# Designing a minibinder against toxin YafO

The site on YafO, a toxin from Gammaproteobacteria, poses a mixed chemical problem. Histidines, charged side chains and exposed backbone lie among a few nonpolar groups, so a binder has to cover the surface while making up for the water it displaces. The binder here is a helical protein of 93 residues. All structures and binding effects below are computed, and none is measured.

Target sequence: MDAVFDELADQSPGLRDALVEDFRRFIESGKTDYPNYFGRQSIYNFPVEAERAHLCHMHLALPPRTFSKGRSLMDRTNPRDPEQDACLVYCEHYLWEGRVLLLNILYPDAHGKARNKRLMRYLAREAQAFQDS

Starting binder: MTARERRERYLERVMQIILEFLAATGGGGDIDPEQLALMLRASLSDEEFEALMRLIQQFFKYRDDYDDDSNDDAYNRIRELYYQLEELRRARR

Here is the predicted structure of the unmutated complex.
Amino acid sequence: MDAVFDELADQSPGLRDALVEDFRRFIESGKTDYPNYFGRQSIYNFPVEAERAHLCHMHLALPPRTFSKGRSLMDRTNPRDPEQDACLVYCEHYLWEGRVLLLNILYPDAHGKARNKRLMRYLAREAQAFQDS
Amino acid sequence: MTARERRERYLERVMQIILEFLAATGGGGDIDPEQLALMLRASLSDEEFEALMRLIQQFFKYRDDYDDDSNDDAYNRIRELYYQLEELRRARR
């Protein structure tokens, strides 16, 4: 599993390392072993480059928030409040099961940031290069 | 292939597994999701069960983030089935 992150360290220095380790276990367990701060996974369907590259995000409940333990992973969505809107941007390799690239954590207003075509095309190019490797 | 086309392919694969299972067991088409989950867990090997879970997870991943289709009966039935399967998986030792 490869991880390439933009900086989040100045606000949550342990979060990056914990996320990488937790995501590794998540993938290795077949997505059955996950902490309370992991949320719903979804694709990006905009722009077309992101969709083509299988660029995805996962909702994150950043501390002090967690998702309720009784909620199914697919129901763990953040409120639409920008201050509670954080996502992990990643992709899974379309051929090689278990190969994943972690790209960025978007926060705050992760969904608003994902409307930025320049940012998303950059992330999509990284994802596409990973898919082509 | 578009995200919608990928989602449709995953749905087809999930439905094929379910329909073949029901045909093999003589089950009717209107089995409640909780009962279906119990039958699947009892009948599928661990490998088959995990493969089905992965297909359902892929089906849900290729959907718009805030597209909450409470009006989509097929989506809601698969969602309820997945909840029941997830609960049964957690109950394993």

Each design adds mutations to the baseline, the best binder so far, and is compared with it.

## 1. E86P

Binder E86, in helix 4, hydrogen-bonds to target S72. On this prediction, E86P would make binding weaker. The model cannot place the variant reliably. Proline gives up the hydrogen-bonding side chain and lacks the backbone NH that a helix needs, and either could explain the loss. The baseline stays.

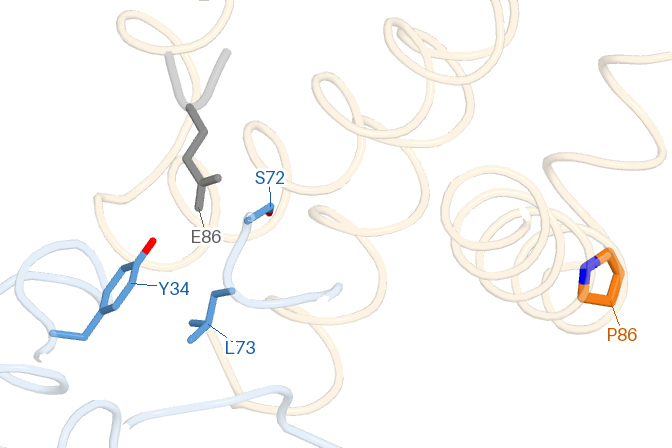
E86P, laid onto the earlier pose near target Y34, S72 and L73, with the old side chain gray, the new one orange and target residues blue. These views use one predicted model apiece and draw its polar contacts as dashes; a bond that most other predictions lack is treated as absent in the text.

## 2. K61L+R79I+R89L

Binder K61, in helix 3, packs against target Q41, S42 and C56, pairs its backbone with I43 and forms a salt bridge with E92, but sits near the like charge of K31. In helix 4, R79 forms a salt bridge with target D75 and R89 rests on target T32.

The predicted call is that the combination reduces binding. No dependable pose emerges. Losing salt bridges may contribute, but the effect cannot be assigned to one mutation. All are dropped.

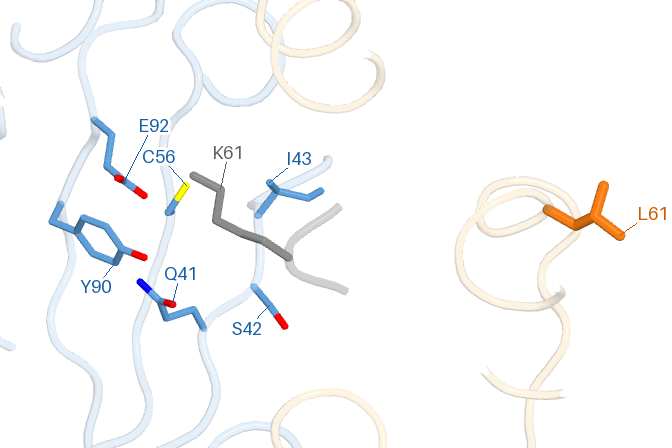
K61L, laid onto the earlier pose, with target Q41, S42, I43, C56, Y90 and E92.

## 3. R54Q+Y75E+Y83L

Binder R54, in helix 3, forms a salt bridge with target E97. In helix 4, Y75 has no lasting target contact, while Y83 packs on target S72 and D75 and hydrogen-bonds to the latter.

Predicted binding is roughly preserved. Binder Q54 and E75 make no consistent contact, and L83 lies against target M74. Binder D64 picks up target Y44 and N45, while a few contacts elsewhere lapse. Gains may offset losses, and the bridge to E97 appears dispensable. The baseline is unchanged.

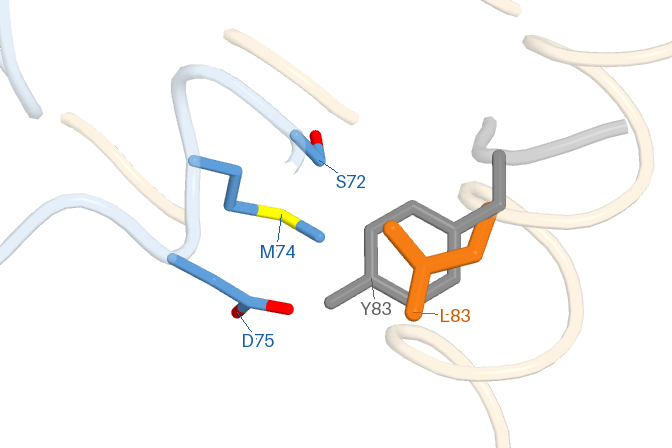
Y83L with target S72, M74 and D75.

## 4. D65E

Binder D65, in the loop after helix 3, hydrogen-bonds to target S42, H57, H59 and H111. The modelled grip of the D65E variant loosens, and its position on the target is uncertain. Glutamate keeps the charge but reaches one carbon farther, which this version of the loop may not accommodate. The baseline keeps aspartate.

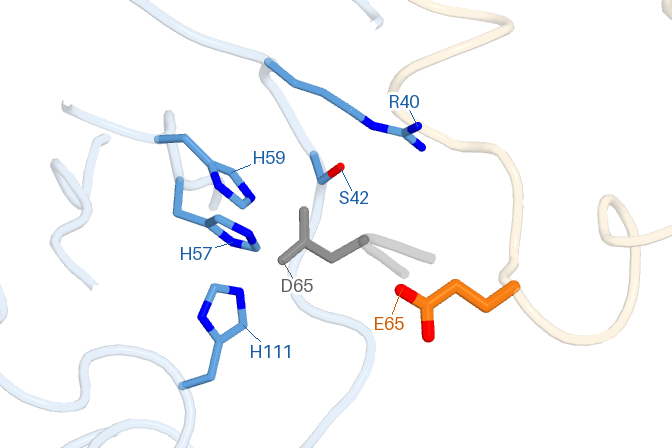
D65E, laid onto the earlier pose, with target R40, S42, H57, H59 and H111.

## 5. K61L+D64A+Y66D

Binder K61 lies on the target's Q41 to I43 strand, close to both E92 and K31. In the loop, D64 only grazes target R40, S42 and N45, and Y66 packs on target H59, R80 and H111.

On this prediction, the combination would make binding stronger. Binder L61 keeps the packing and backbone pairing, shedding both the salt bridge and the like-charge neighbor. A64 settles against target N45, which D66 just brushes, and the binder's D65 now bonds to target S42 through its backbone. Removing charge at 61 and trimming 64 may let the segment sit closer, though no mutation is isolated. K61L also appears in design 2, so its companions evidently matter. This becomes the baseline.

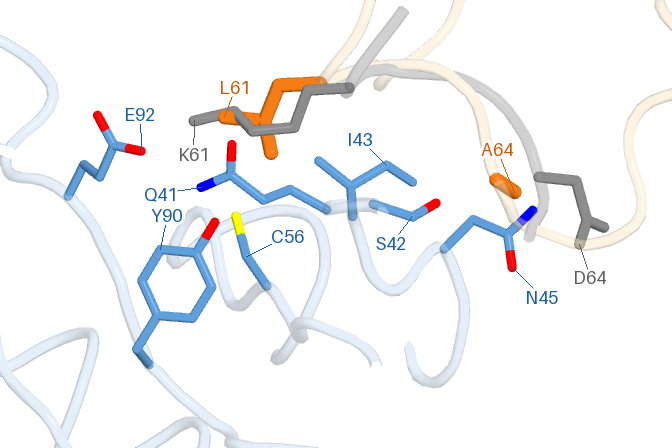
K61L and D64A with target Q41, S42, I43, N45, C56, Y90 and E92.

## 6. R54H+D65N

Binder R54 pairs with target E97. D65 now has a salt bridge with target R40, alongside its bonds to S42 and the histidines H57, H59 and H111.

The predicted call is sharply reduced binding, with no trustworthy pose. Since design 3 tolerates losing R54, suspicion falls on D65N, which removes the charge and turns an acceptor oxygen into a donor group. Histidine at 54 could also contribute. Neither is kept.

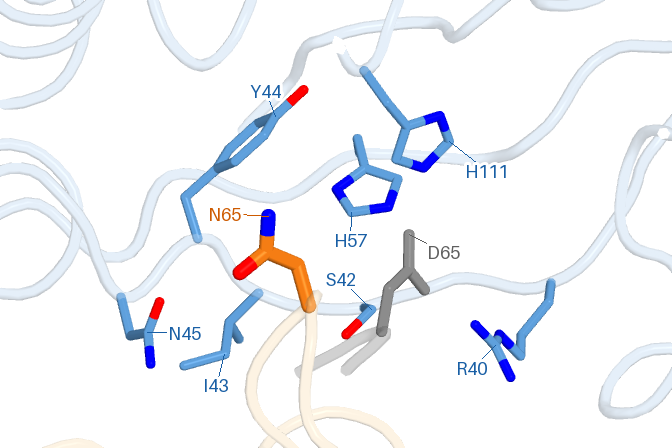
D65N with target R40, S42, I43, Y44, N45, H57 and H111.

## 7. F60H+D66G+R93N

Binder F60, in helix 3, packs on target M74. D66 lightly touches target N45, and the terminal R93 hydrogen-bonds to target T32.

Predicted binding is severely impaired, and the model finds no settled arrangement. A smaller, polar ring may suit methionine poorly, and glycine may make the loop too flexible, but these effects cannot be separated. The baseline stays.

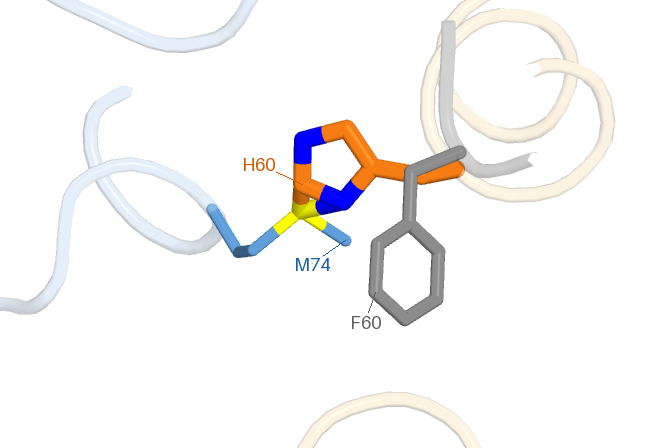
F60H with target M74.

## 8. R63Y

Binder R63, at the start of the loop, hydrogen-bonds to target S42 through its backbone. The modelled grip of the R63Y variant tightens.

Y63 keeps that bond and adds a backbone bond to target R40. In helix 4, Y83 regains its packing on target D75 and E86 its bond to S72, while R79 loses its salt bridge. The ring itself makes no clear target contact, so the benefit is probably indirect, perhaps a better loop shape or less positive charge near R40. R63Y joins the baseline.

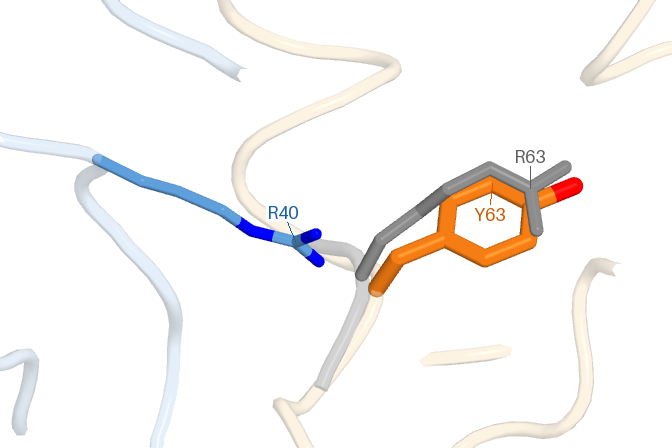
R63Y with target R40.

## 9. A64E+R89M

Binder A64 sits against target N45, and R89 against target T32. On this prediction, A64E+R89M would make binding much weaker. The pose is too uncertain to yield contacts. A long, charged side chain may crowd the spot that alanine fills, although R89M could share the blame. Both are discarded.

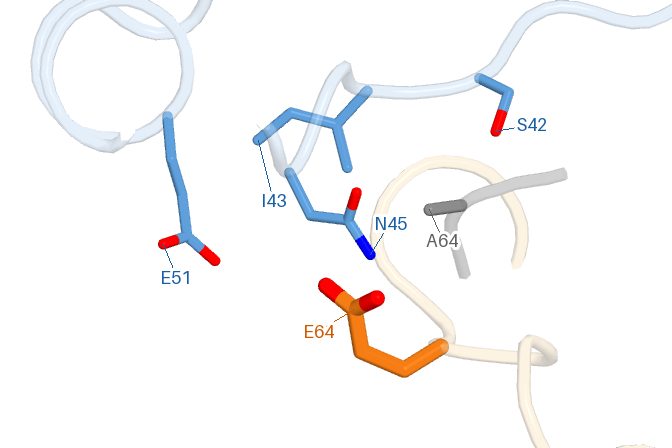
A64E, laid onto the earlier pose, with target S42, I43, N45 and E51.

## 10. L61Q

Binder L61 packs on target Q41, S42 and C56 and pairs its backbone with I43. The predicted call is that L61Q greatly reduces binding.

Q61 keeps the backbone pairing and much of the packing, and even adds hydrogen bonds to target K31, Y90 and E92. However, the backbone bond from binder D65 to target S42 is lost, as is the bond from R6 to target E51. The new bonds probably fail to repay the cost of taking an amide out of water, so polar neighbors need not call for a polar side chain. Leucine stays.

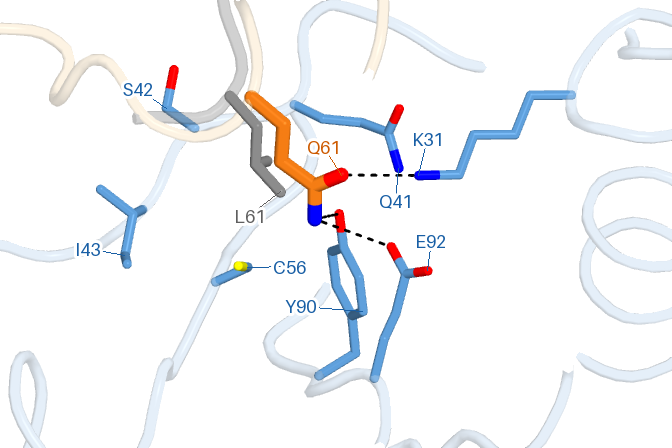
L61Q with target K31, Q41, S42, I43, C56, Y90 and E92.

## 11. R6L

Binder R6, in helix 1, packs on target H54 and hydrogen-bonds to it and to the backbone of E51. Predicted binding under R6L is improved.

L6 keeps only the packing on H54, and binder A3 and Y62 also lose hydrogen bonds. In exchange, the backbone of binder M1 bonds to target H54, E50 meets target T32, and Q57 bonds to the backbone of target K31. A compact nonpolar side chain may let the helices settle better against the target. R6L is carried forward.

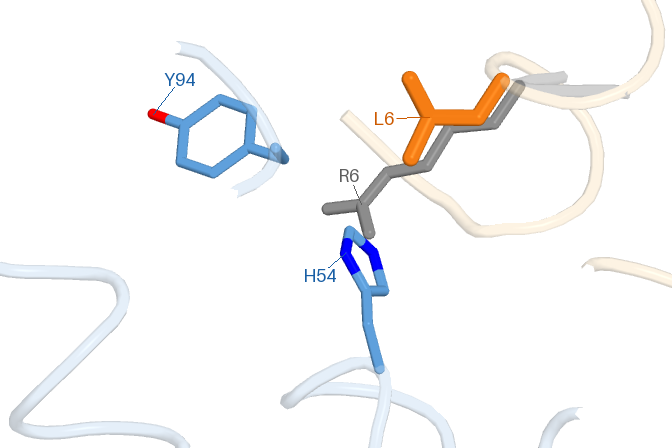
R6L with target H54 and Y94, the old binder laid onto the new pose.

## 12. F60D

Binder F60 rests on target M74. The modelled grip of the F60D variant loosens.

D60 still touches M74 and forms a salt bridge with target R40, and the loop gains bonds to R40 and N45. Helix 3, however, loses contacts with target K31, T32 and E92. The ion pair apparently cannot replace the broad phenyl ring, which may also help seat the helix. The baseline keeps F60.

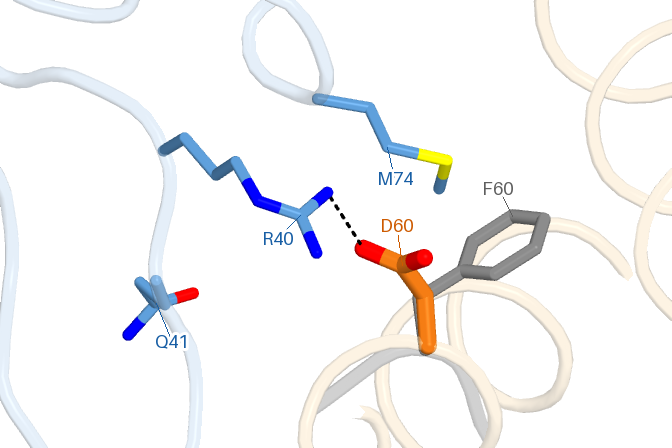
F60D with target R40, Q41 and M74.

## 13. L6Y+L61H+R79W

Binder L6 packs on target H54, L61 on target Q41, S42, C56 and E92, and R79 on target M74. On this prediction, the combination would make binding far weaker. No reliable complex forms in the model. A polar residue at 61 echoes design 10, but the bulky rings at 6 and 79 may also interfere. None is retained.

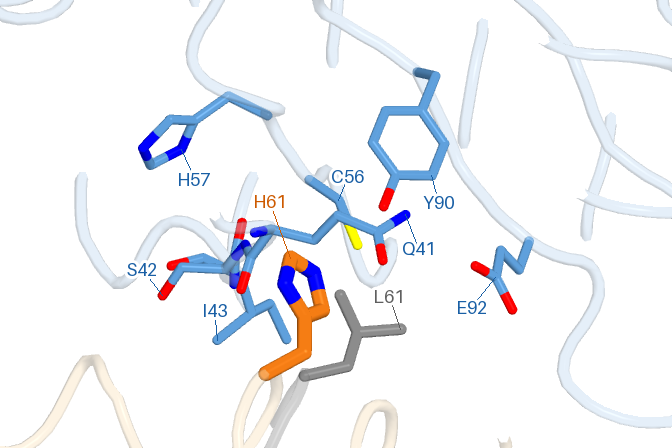
L61H, laid onto the earlier pose, with target Q41, S42, I43, C56, H57, Y90 and E92.

## 14. L61N+Y62H+A64L

Binder L61 pairs with the target strand, Y62 packs on target I43 and H54, and A64 on target I43 and N45. The predicted call is a steep drop in binding, and the pose cannot be trusted. Making 61 and 62 more polar while enlarging 64 plausibly disrupts the whole segment, though each mutation's share is unknown. The baseline stays.

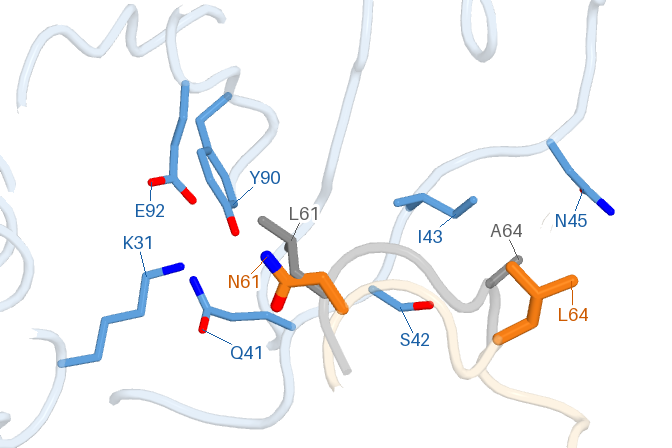
L61N and A64L with target K31, Q41, S42, I43, N45, Y90 and E92.

## 15. R54F+D65E

Binder R54 packs on target G30 and forms a salt bridge with E97. D65 engages target R40, S42 and the histidine cluster. Predicted binding under R54F+D65E is improved.

F54 lies across target G30 and K31, where a flat ring can cover glycine backbone and lysine's aliphatic stem. E65 loses the bridge to R40 but keeps the bonds to S42, H57, H59 and H111. Binder L6 shifts from target H54 to Y94.

D65E alone is unfavorable in design 4, so either the since-altered loop accommodates it or F54 outweighs its cost. Both mutations enter the baseline.

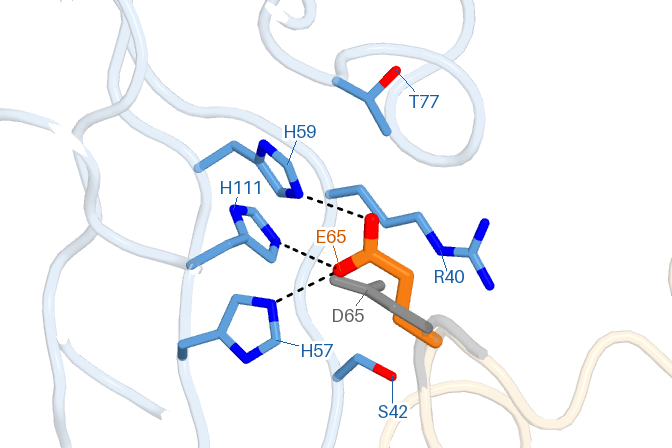
D65E with target R40, S42, H57, H59, T77 and H111.

## 16. A3P+Y63T

Binder A3, at the start of helix 1, bonds to target H54 through its backbone, as Y63 does to target S42. The modelled grip of this variant neither tightens nor loosens appreciably.

P3 packs on target I43, E51 and H54, and T63 keeps the backbone bond. Binder L6 returns to target H54, while Y62 leaves it and E65 loses its bond to target H111. Proline is often tolerated in a helix's first turn, and position 63 seems not to require a ring. The baseline is unchanged.

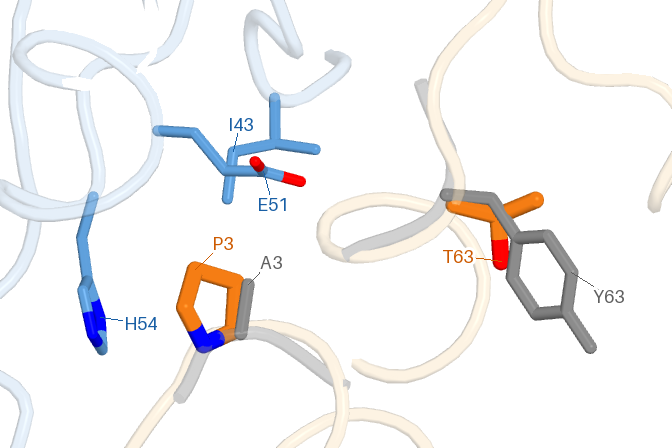
A3P and Y63T with target I43, E51 and H54.

## 17. F60L

Binder F60 still packs on target M74. On this prediction, F60L would make binding much weaker.

L60 also touches M74. Binder L61 loses target E92 and D66 loses its bond to N45, while new contacts appear with target Y34, I43 and H54. These shifts do not explain so large a drop. Since leucine and aspartate both fall short, phenylalanine's size and flat shape probably matter beyond its hydrophobicity. F60 stays.

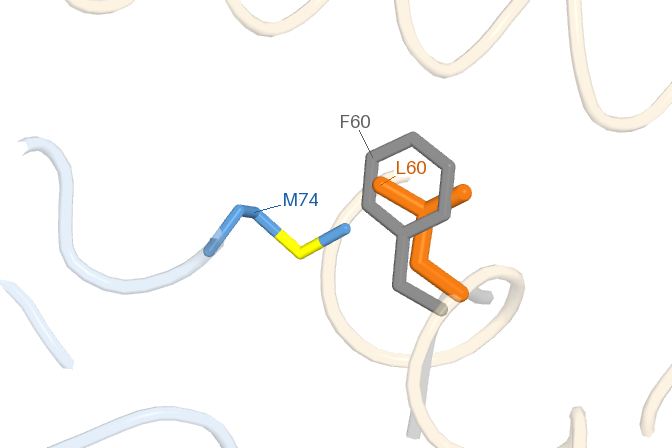
F60L with target M74.

## The resulting binder

The best binder is design 15, which carries R6L+R54F+K61L+R63Y+D64A+D65E+Y66D. It is predicted to bind far better than the starting binder, with a confidently modelled interface.

Final sequence: MTARELRERYLERVMQIILEFLAATGGGGDIDPEQLALMLRASLSDEEFEALMFLIQQFFLYYAEDDDDSNDDAYNRIRELYYQLEELRRARR

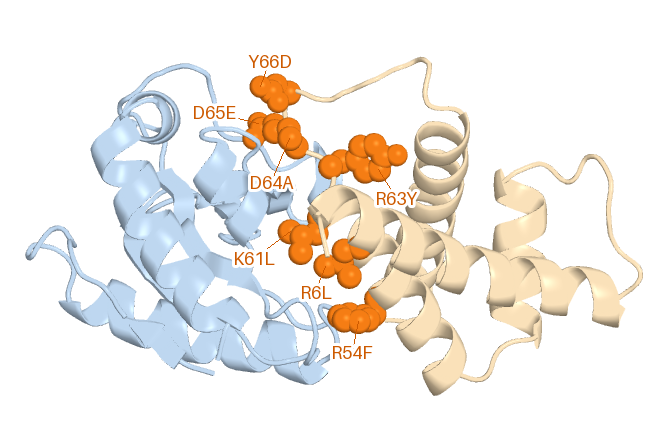
The final complex, with the target pale blue, the binder pale orange and side chains that differ from the start as orange spheres.

## What YafO wants from a binder

The predictions favor an interface centered on binder positions 60 to 65. Phenylalanine at 60 covers target M74, and leucine at 61 packs on Q41, S42 and C56. Y62 lies on target I43 and H54, while the segment's backbone bonds to S42 and I43. A carboxylate at 65 meets target H57, H59 and H111, with the suitable length possibly depending on its surroundings. Alanine at 64 fits beside target N45, though the evidence for it comes from combined mutations.

Around this center, the predictions favor leucine over arginine at 6, near target H54 and Y94, and tyrosine over arginine at 63. Phenylalanine at 54, over target G30 and K31, is supported only together with D65E. Helix 4 covers target S72 to D75 through R79, Y82, Y83 and E86.

They disfavor proline at 86, leucine or aspartate at 60, and glutamine at 61. Less certainly, they argue against other polar residues at 61, bulk at 64 and loss of the charge at 65. In these models, an added hydrogen bond or salt bridge does not make up for giving up a well-fitted nonpolar side chain.